Substitutions in a minibinder against an acyl-CoA thioesterase

The target was an acyl-CoA thioesterase from a Campylobacterota bacterium: MRYLSIRNRVYPKNLNPNGYAFGGFIMAEMDKAASIMVEEVMHGKAVTVFVDNLHFQHPVRNGDIISIYAEVTKIGKTSITLHISFETRCVISRDEYSVCDALFVFVAINDQNKPIPIRPLLRDNIPDYIQALVSK

The starting design was an 84-residue minibinder: GDSEEDFLDALERRQAKYLEEFAEGFLEELKAAKSEEERKEIIEEYREEFRNLSHNGEEIVDFVVENAGLDEEEFLEKFRKFLQ

Computed backbone of the complex, before any changes:
Amino acid sequence: MRYLSIRNRVYPKNLNPNGYAFGGFIMAEMDKAASIMVEEVMHGKAVTVFVDNLHFQHPVRNGDIISIYAEVTKIGKTSITLHISFETRCVISRDEYSVCDALFVFVAINDQNKPIPIRPLLRDNIPDYIQALVSK
Amino acid sequence: GDSEEDFLDALERRQAKYLEEFAEGFLEELKAAKSEEERKEIIEEYREEFRNLSHNGEEIVDFVVENAGLDEEEFLEKFRKFLQ
């Protein structure tokens, strides 16, 4: 079950010379959307350590409405893996396209930036599908 | 600009930092292991961690096991080169 984490409009400052949103902008927004979902799932701090399967499938243009969804797919000893889906809606046609899907892996850390176990940090009210991932 | 490159560079540095942190802990546990059975358990635990953190997780585990005889400073120097 995926969670709408971010919805926003693309502005000209986010465009490369070809009129498409920078890949860095897209990746940064996916990272932000992922971190918001991590905050919904756990207390404390976590940082992005690894991004897998990052492939851009469709351009993002000026004025598009972007929607970025997050879903937790794995809870490791110190890590949490999220599937992040970045979608865009064309400002003119209103057609919707998948821009990018990727896995984002966060590591739970303490105030000294050292990895720590994630399970004690999980919130009591996390979605059922995430609770099922914890028991595995 | 270069915001795509900046993001990927920052992510690469952070990944390397945490892979090193995990490798250091792995080395420390391997050196402290008192039996072959304990050693195998440690290897499998870290294999799962490294699989989550890198495409090259299996290679990283192999590297740490193969170089577990080095002192920590020499190990880390070799490990940093291995990640490059």

The site on the target comprised a helical patch around Met27 and Asp31, a strand running from Val47 to Asp52, further strands bearing Ser79, Val107 and Ile109, and loops carrying Lys77, Thr78 and Asn113 through Pro115. The binder laid its first helix across this surface, while its second helix and the following loop met the region around target Lys77 and Phe50. All structures and binding outcomes here were computed, and none was measured. Each variant was built on the incumbent, the best design up to that point, and compared with it.

Gly1Tyr/Arg14Leu gave weaker predicted binding. In the binder's first helix, Arg14 had rested against target Val47 and hydrogen-bonded to the backbone of Thr48. Leucine cannot make that bond and only grazed Thr48. At the binder's tip, Tyr1 found target Gly24, where glycine had made no lasting contact. Losing the arginine's bond is a plausible cause, although the two substitutions were not separated.

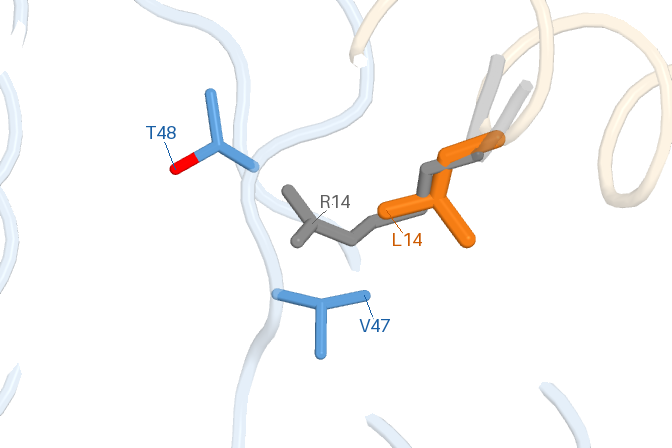
Arg14Leu beside target Val47 and Thr48, with the old side chain in gray, the new one in orange and target residues in blue. Only one of the repeated predictions is pictured each time, with dashes for its possible hydrogen bonds; the text follows the consensus of the predictions, so the two can differ.

Glu49Lys was strongly disfavored by the calculation. From the binder's second helix, Glu49 had lain against target Lys77 and hydrogen-bonded to Thr78. The variant could not be placed confidently on the target, so its contacts are unknown. Reversing the charge probably set one lysine against another while removing a hydrogen-bond acceptor.

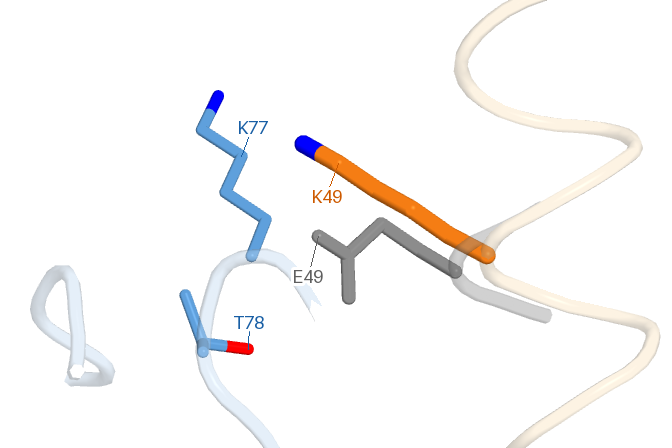
Glu49Lys near target Lys77 and Thr78, with the variant laid onto the earlier design's pose.

With Phe22Ser/Leu53Glu, predicted binding was much weaker. Phe22, in the binder's first helix, had covered target Thr78, Val107 and Pro115, whereas the small serine kept no stable contact. In the second helix, Glu53 traded leucine's contact with target Val49 for a hydrogen bond to Ser79. Binder Tyr18 also moved from target Val47 and Ile109 toward Thr78 and Val107. Both substitutions put polar groups against largely nonpolar surface, and either could have been costly.

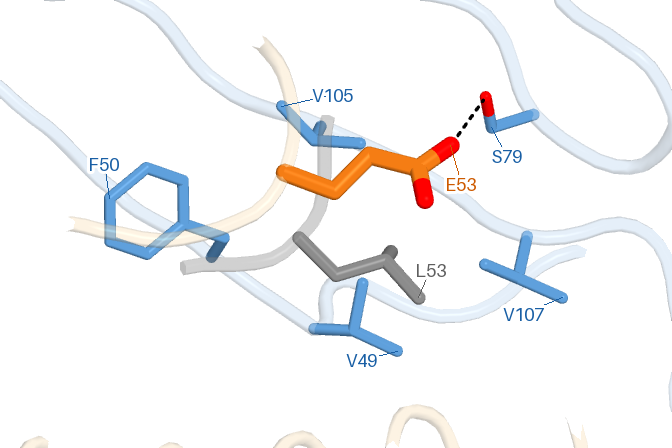
Leu53Glu among target Val49, Phe50, Ser79, Val105 and Val107.

Lys17Tyr made predicted binding stronger, and this variant became the incumbent. Lys17, in the binder's first helix, had only brushed target Asn113, and the tyrosine brushed both Gln112 and Asn113. An aromatic ring may sit more comfortably beside this loop than a flexible, charged chain, but such light contacts do not explain the gain. All subsequent variants carried Tyr17.

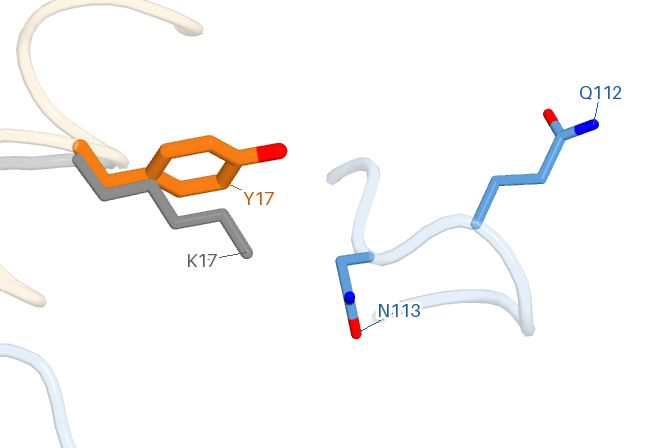
Lys17Tyr next to target Gln112 and Asn113.

The calculation strongly disfavored Glu4Ala/Leu11Gly, both in the binder's first helix. Glu4 had touched target Gly23 and Met27, and alanine reached only Gly23. Leu11 had sat on target Thr48, Val49 and Val51, while glycine scarcely met Val49. Removing the leucine probably left a gap over the strand, and glycine also tends to destabilize helices, though the alanine may have shared the blame.

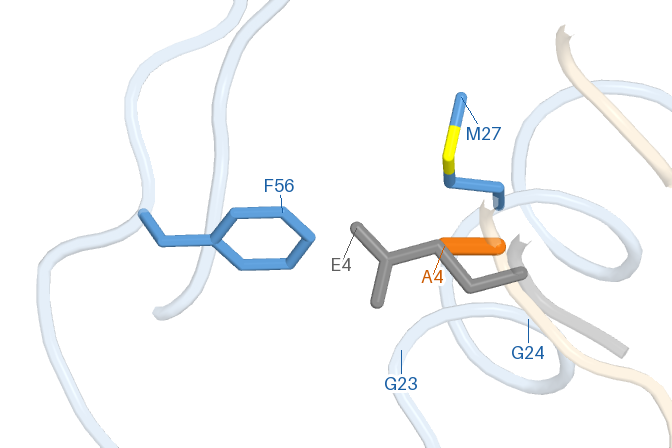
Glu4Ala with target Gly23, Gly24, Met27 and Phe56.

Predicted binding was weaker with Asn52Lys. Asn52, in the binder's second helix, had hydrogen-bonded to target Lys74 and Ser79. The lysine made only glancing contacts with those residues and with Phe50, Gly76 and Val105. A short amide can both donate and accept hydrogen bonds, which presumably suited this spot better than a long chain bringing positive charge toward Lys74.

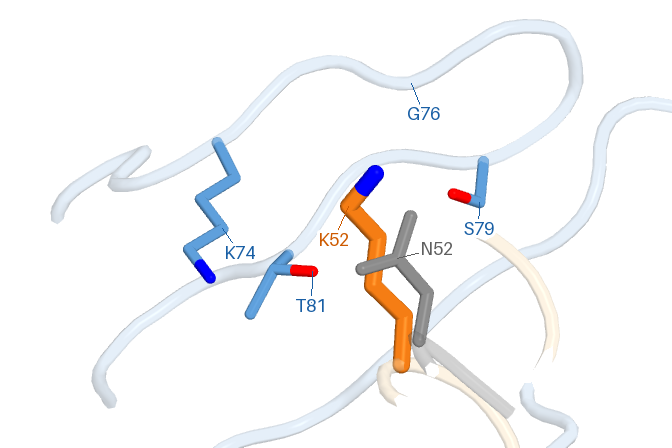
Asn52Lys among target Lys74, Gly76, Ser79 and Thr81.

Tyr18His led to much weaker predicted binding. From the binder's first helix, Tyr18 had nestled against target Val47, Val49, Ile109, Asn113 and Pro115, and hydrogen-bonded to the backbone of Asn113. Histidine kept only the Val49 contact. Binder Tyr17 picked up a bond to the Asn113 backbone, evidently without compensating. The smaller, more polar ring seems unable to fill this mostly hydrophobic pocket.

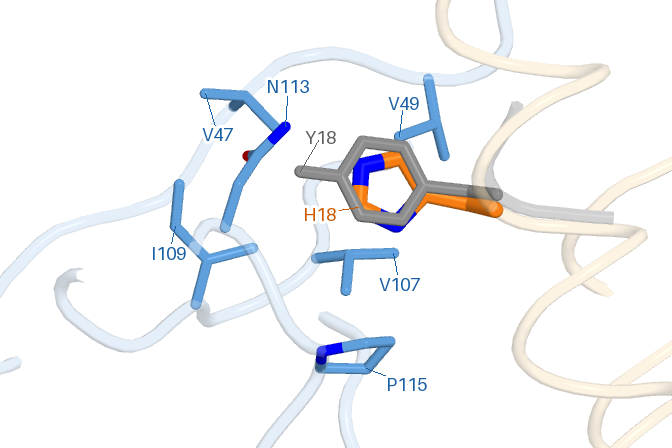
Tyr18His among target Val47, Val49, Val107, Ile109, Asn113 and Pro115.

Glu21Tyr/Ser54Met was disfavored by the calculation. In the binder's first helix, Tyr21 still lay against target Lys114 and Pro115 but lacked the glutamate's salt bridge to Lys114. In the binder's loop, Met54 settled on target Phe50, which serine had hardly reached. Elsewhere, binder Gln15 gained a bond to the target Val49 backbone, but binder Phe22 left target Thr78 and Val107, and binder Glu49 no longer leaned on Lys77. The added bulk may have disturbed these neighbors, but neither substitution can be singled out.

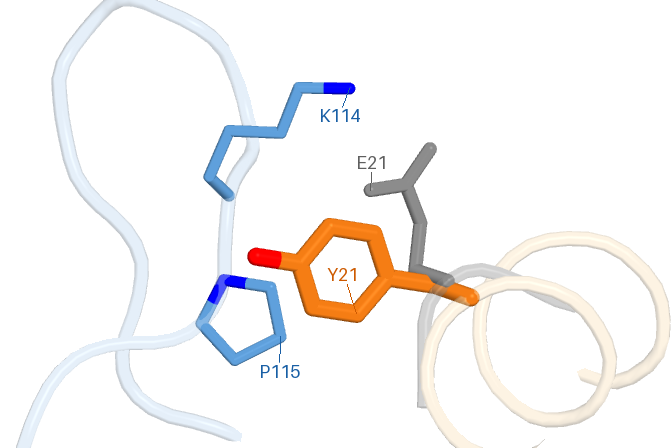
Glu21Tyr beside target Lys114 and Pro115.

For Gln15Leu, predicted binding was far weaker. Gln15, in the binder's first helix, had rested on target Val49. Leucine kept that contact and added Phe50, while binder Leu53 lost its hold on Val49. The contacts do not account for so large a drop. Possibly the branched side chain crowded the strand or covered backbone groups that prefer a polar neighbor.

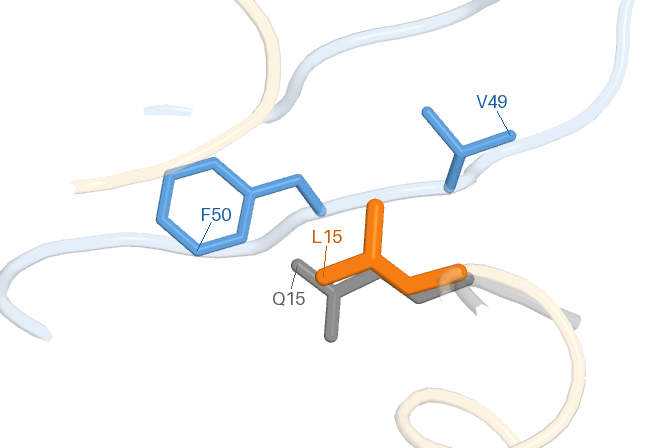
Gln15Leu against target Val49 and Phe50.

Tyr18Gln was also heavily disfavored by the calculation. Glutamine preserved the hydrogen bond to the target Asn113 backbone and the contact with Val49, but it no longer lay against Val47, Ile109 or Pro115, and the binder shifted on the target. The bond alone was therefore not enough, which suggests that the tyrosine ring's fit supplied much of its value.

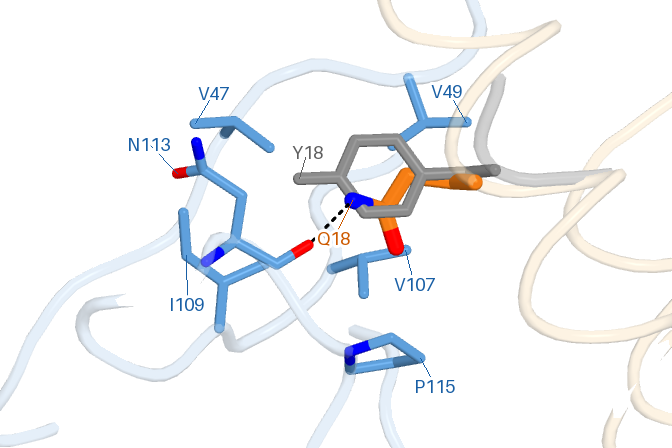
Tyr18Gln among target Val47, Val49, Val107, Ile109, Asn113 and Pro115.

Phe7Leu/Tyr18Asn left predicted binding much weaker. In the binder's first helix, Phe7 had covered target Met27 and Asp31, and Tyr18 had filled the pocket between Val47 and Pro115. No reliable placement emerged for the variant, so neither new side chain could be assigned contacts. Given the histidine and glutamine results, a small polar residue at position 18 could well explain the outcome, leaving the effect of Leu7 unknown.

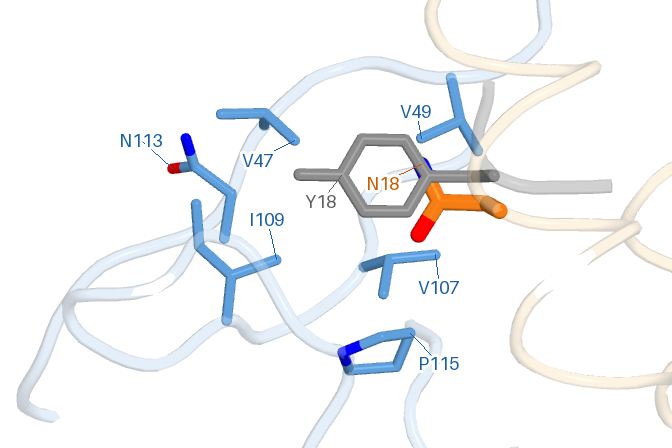
Tyr18Asn with target Val47, Val49, Val107, Ile109, Asn113 and Pro115.

With Phe7Tyr/Glu21His, predicted binding was essentially unchanged, and the incumbent stayed. Binder Tyr7 kept the ring on target Met27 and Asp31, and its hydroxyl added a hydrogen bond to Asp31. Binder His21 retained the contact with target Pro115 but gave up Lys114 and its salt bridge, while binder Phe22 slipped off Val107. Both substitutions may have been neutral, or a gain may have offset a loss.

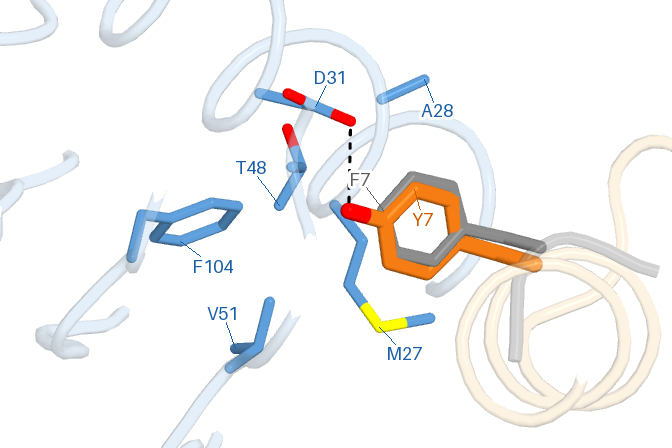
Phe7Tyr near target Met27, Ala28, Asp31, Thr48, Val51 and Phe104.

Phe22Tyr/His55Lys was neither favored nor disfavored by the calculation, and was not carried forward. Binder Tyr22 stayed on target Val107 and Pro115 and hydrogen-bonded to Thr78. In the binder's loop, His55 had lain on target Phe50 and hydrogen-bonded to Asp52; lysine kept Phe50 and formed a salt bridge with Asp52. Each replacement preserved its predecessor's main role, which probably explains why the pair was tolerated.

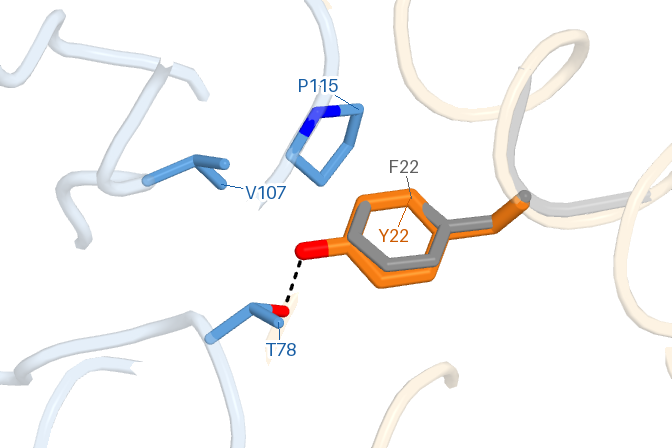
Phe22Tyr against target Thr78, Val107 and Pro115.

Predicted binding became far weaker with Glu4Val/Tyr18Trp. Binder Val4 kept target Gly23 and Met27 and added Phe56. Binder Trp18 touched everything the tyrosine had, plus target Lys114, but made no hydrogen bond to the Asn113 backbone. Along the same helix, binder Leu8 came off target Met27 and binder Arg14 off Val47. The larger ring may have fitted poorly and lifted its neighbors, although the valine's part was not isolated.

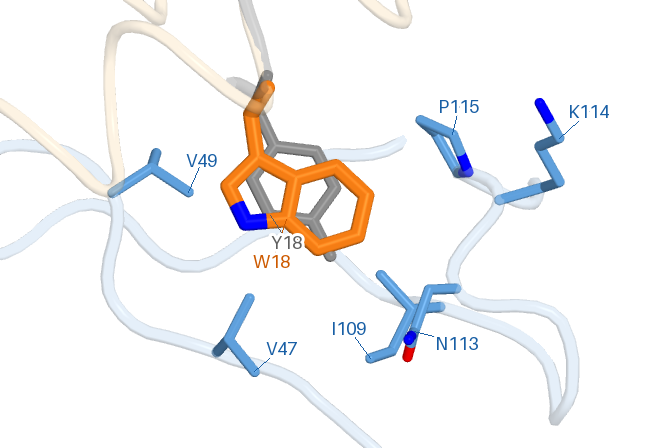
Tyr18Trp among target Val47, Val49, Ile109, Asn113, Lys114 and Pro115.

Glu21Gln left predicted binding about the same, so the incumbent was retained. The binder's glutamine stayed on target Pro115 and replaced the salt bridge to Lys114 with a hydrogen bond. Together with the His21 variant, this suggests that the charge was dispensable, and that the lost salt bridge alone was unlikely to explain the Glu21Tyr/Ser54Met result.

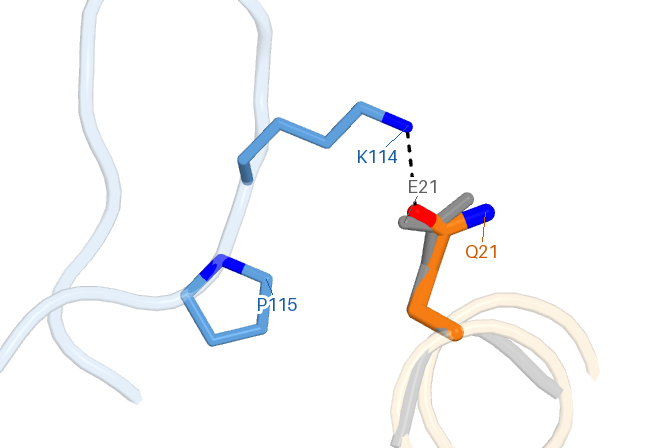
Glu21Gln beside target Lys114 and Pro115.

Leu53Val/His55Arg was favored by the calculation and became the incumbent. In the binder's second helix, the smaller Val53 maintained the hydrophobic contact with target Val49. In the following loop, Arg55 lay on target Phe50 and made a salt bridge to Asp52 in place of histidine's hydrogen bond. Binder Leu11 also reached Phe50. Arginine's flat, charged end suits an aromatic ring next to a carboxylate, but the credit belongs to the pair, especially as Lys55 had formed a similar bridge in a variant with no net gain.

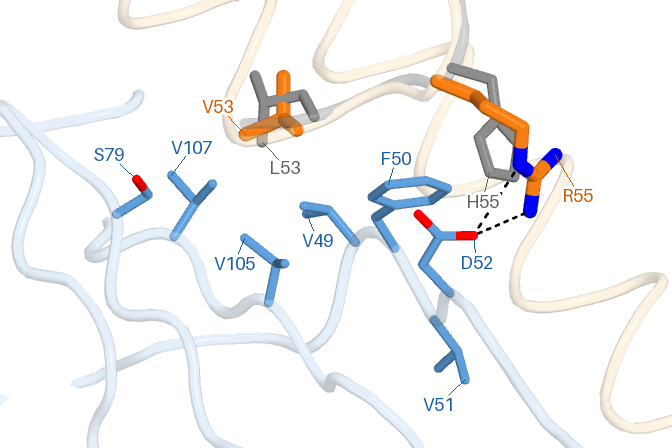
Leu53Val/His55Arg with target Val49, Phe50, Val51, Asp52, Ser79, Val105 and Val107.

The best design overall carried Lys17Tyr/Leu53Val/His55Arg, with a confidently modelled interface and stronger predicted binding than the starting design: GDSEEDFLDALERRQAYYLEEFAEGFLEELKAAKSEEERKEIIEEYREEFRNVSRNGEEIVDFVVENAGLDEEEFLEKFRKFLQ

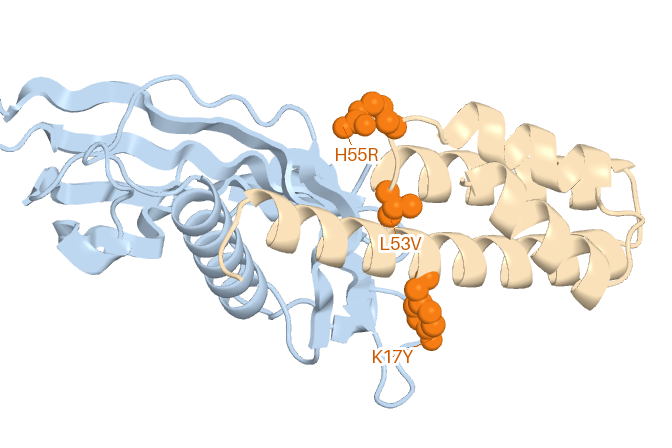
The final complex, with the target in pale blue, the binder in pale orange and the side chains that differ from the start as orange spheres.

Against this target, the predictions favor a binder helix that covers the nonpolar surface from Met27 across Val49 to Pro115. The clearest preference is for tyrosine at binder position 18, filling the pocket of target Val47, Val49, Ile109 and Pro115 while bonding to the Asn113 backbone. Glutamine is preferred over leucine at binder position 15, and tyrosine over lysine at 17. Paired substitutions suggest, less firmly, keeping aromatic rings at 7 and 22, leucine at 11, arginine at 14 and a hydrophobic residue at 53.

Around that core, the predictions favor binder Glu49 facing target Lys77 and Thr78, and binder Asn52 bonding to target Lys74 and Ser79. Binder Arg55, which meets target Phe50 and Asp52, is favored in combination with Val53, while position 21 tolerates a neutral polar side chain. They argue against lysine at binder positions 49 and 52, against shrinking the hydrophobic side chains or replacing Tyr18, and against assuming that an extra contact makes a better design.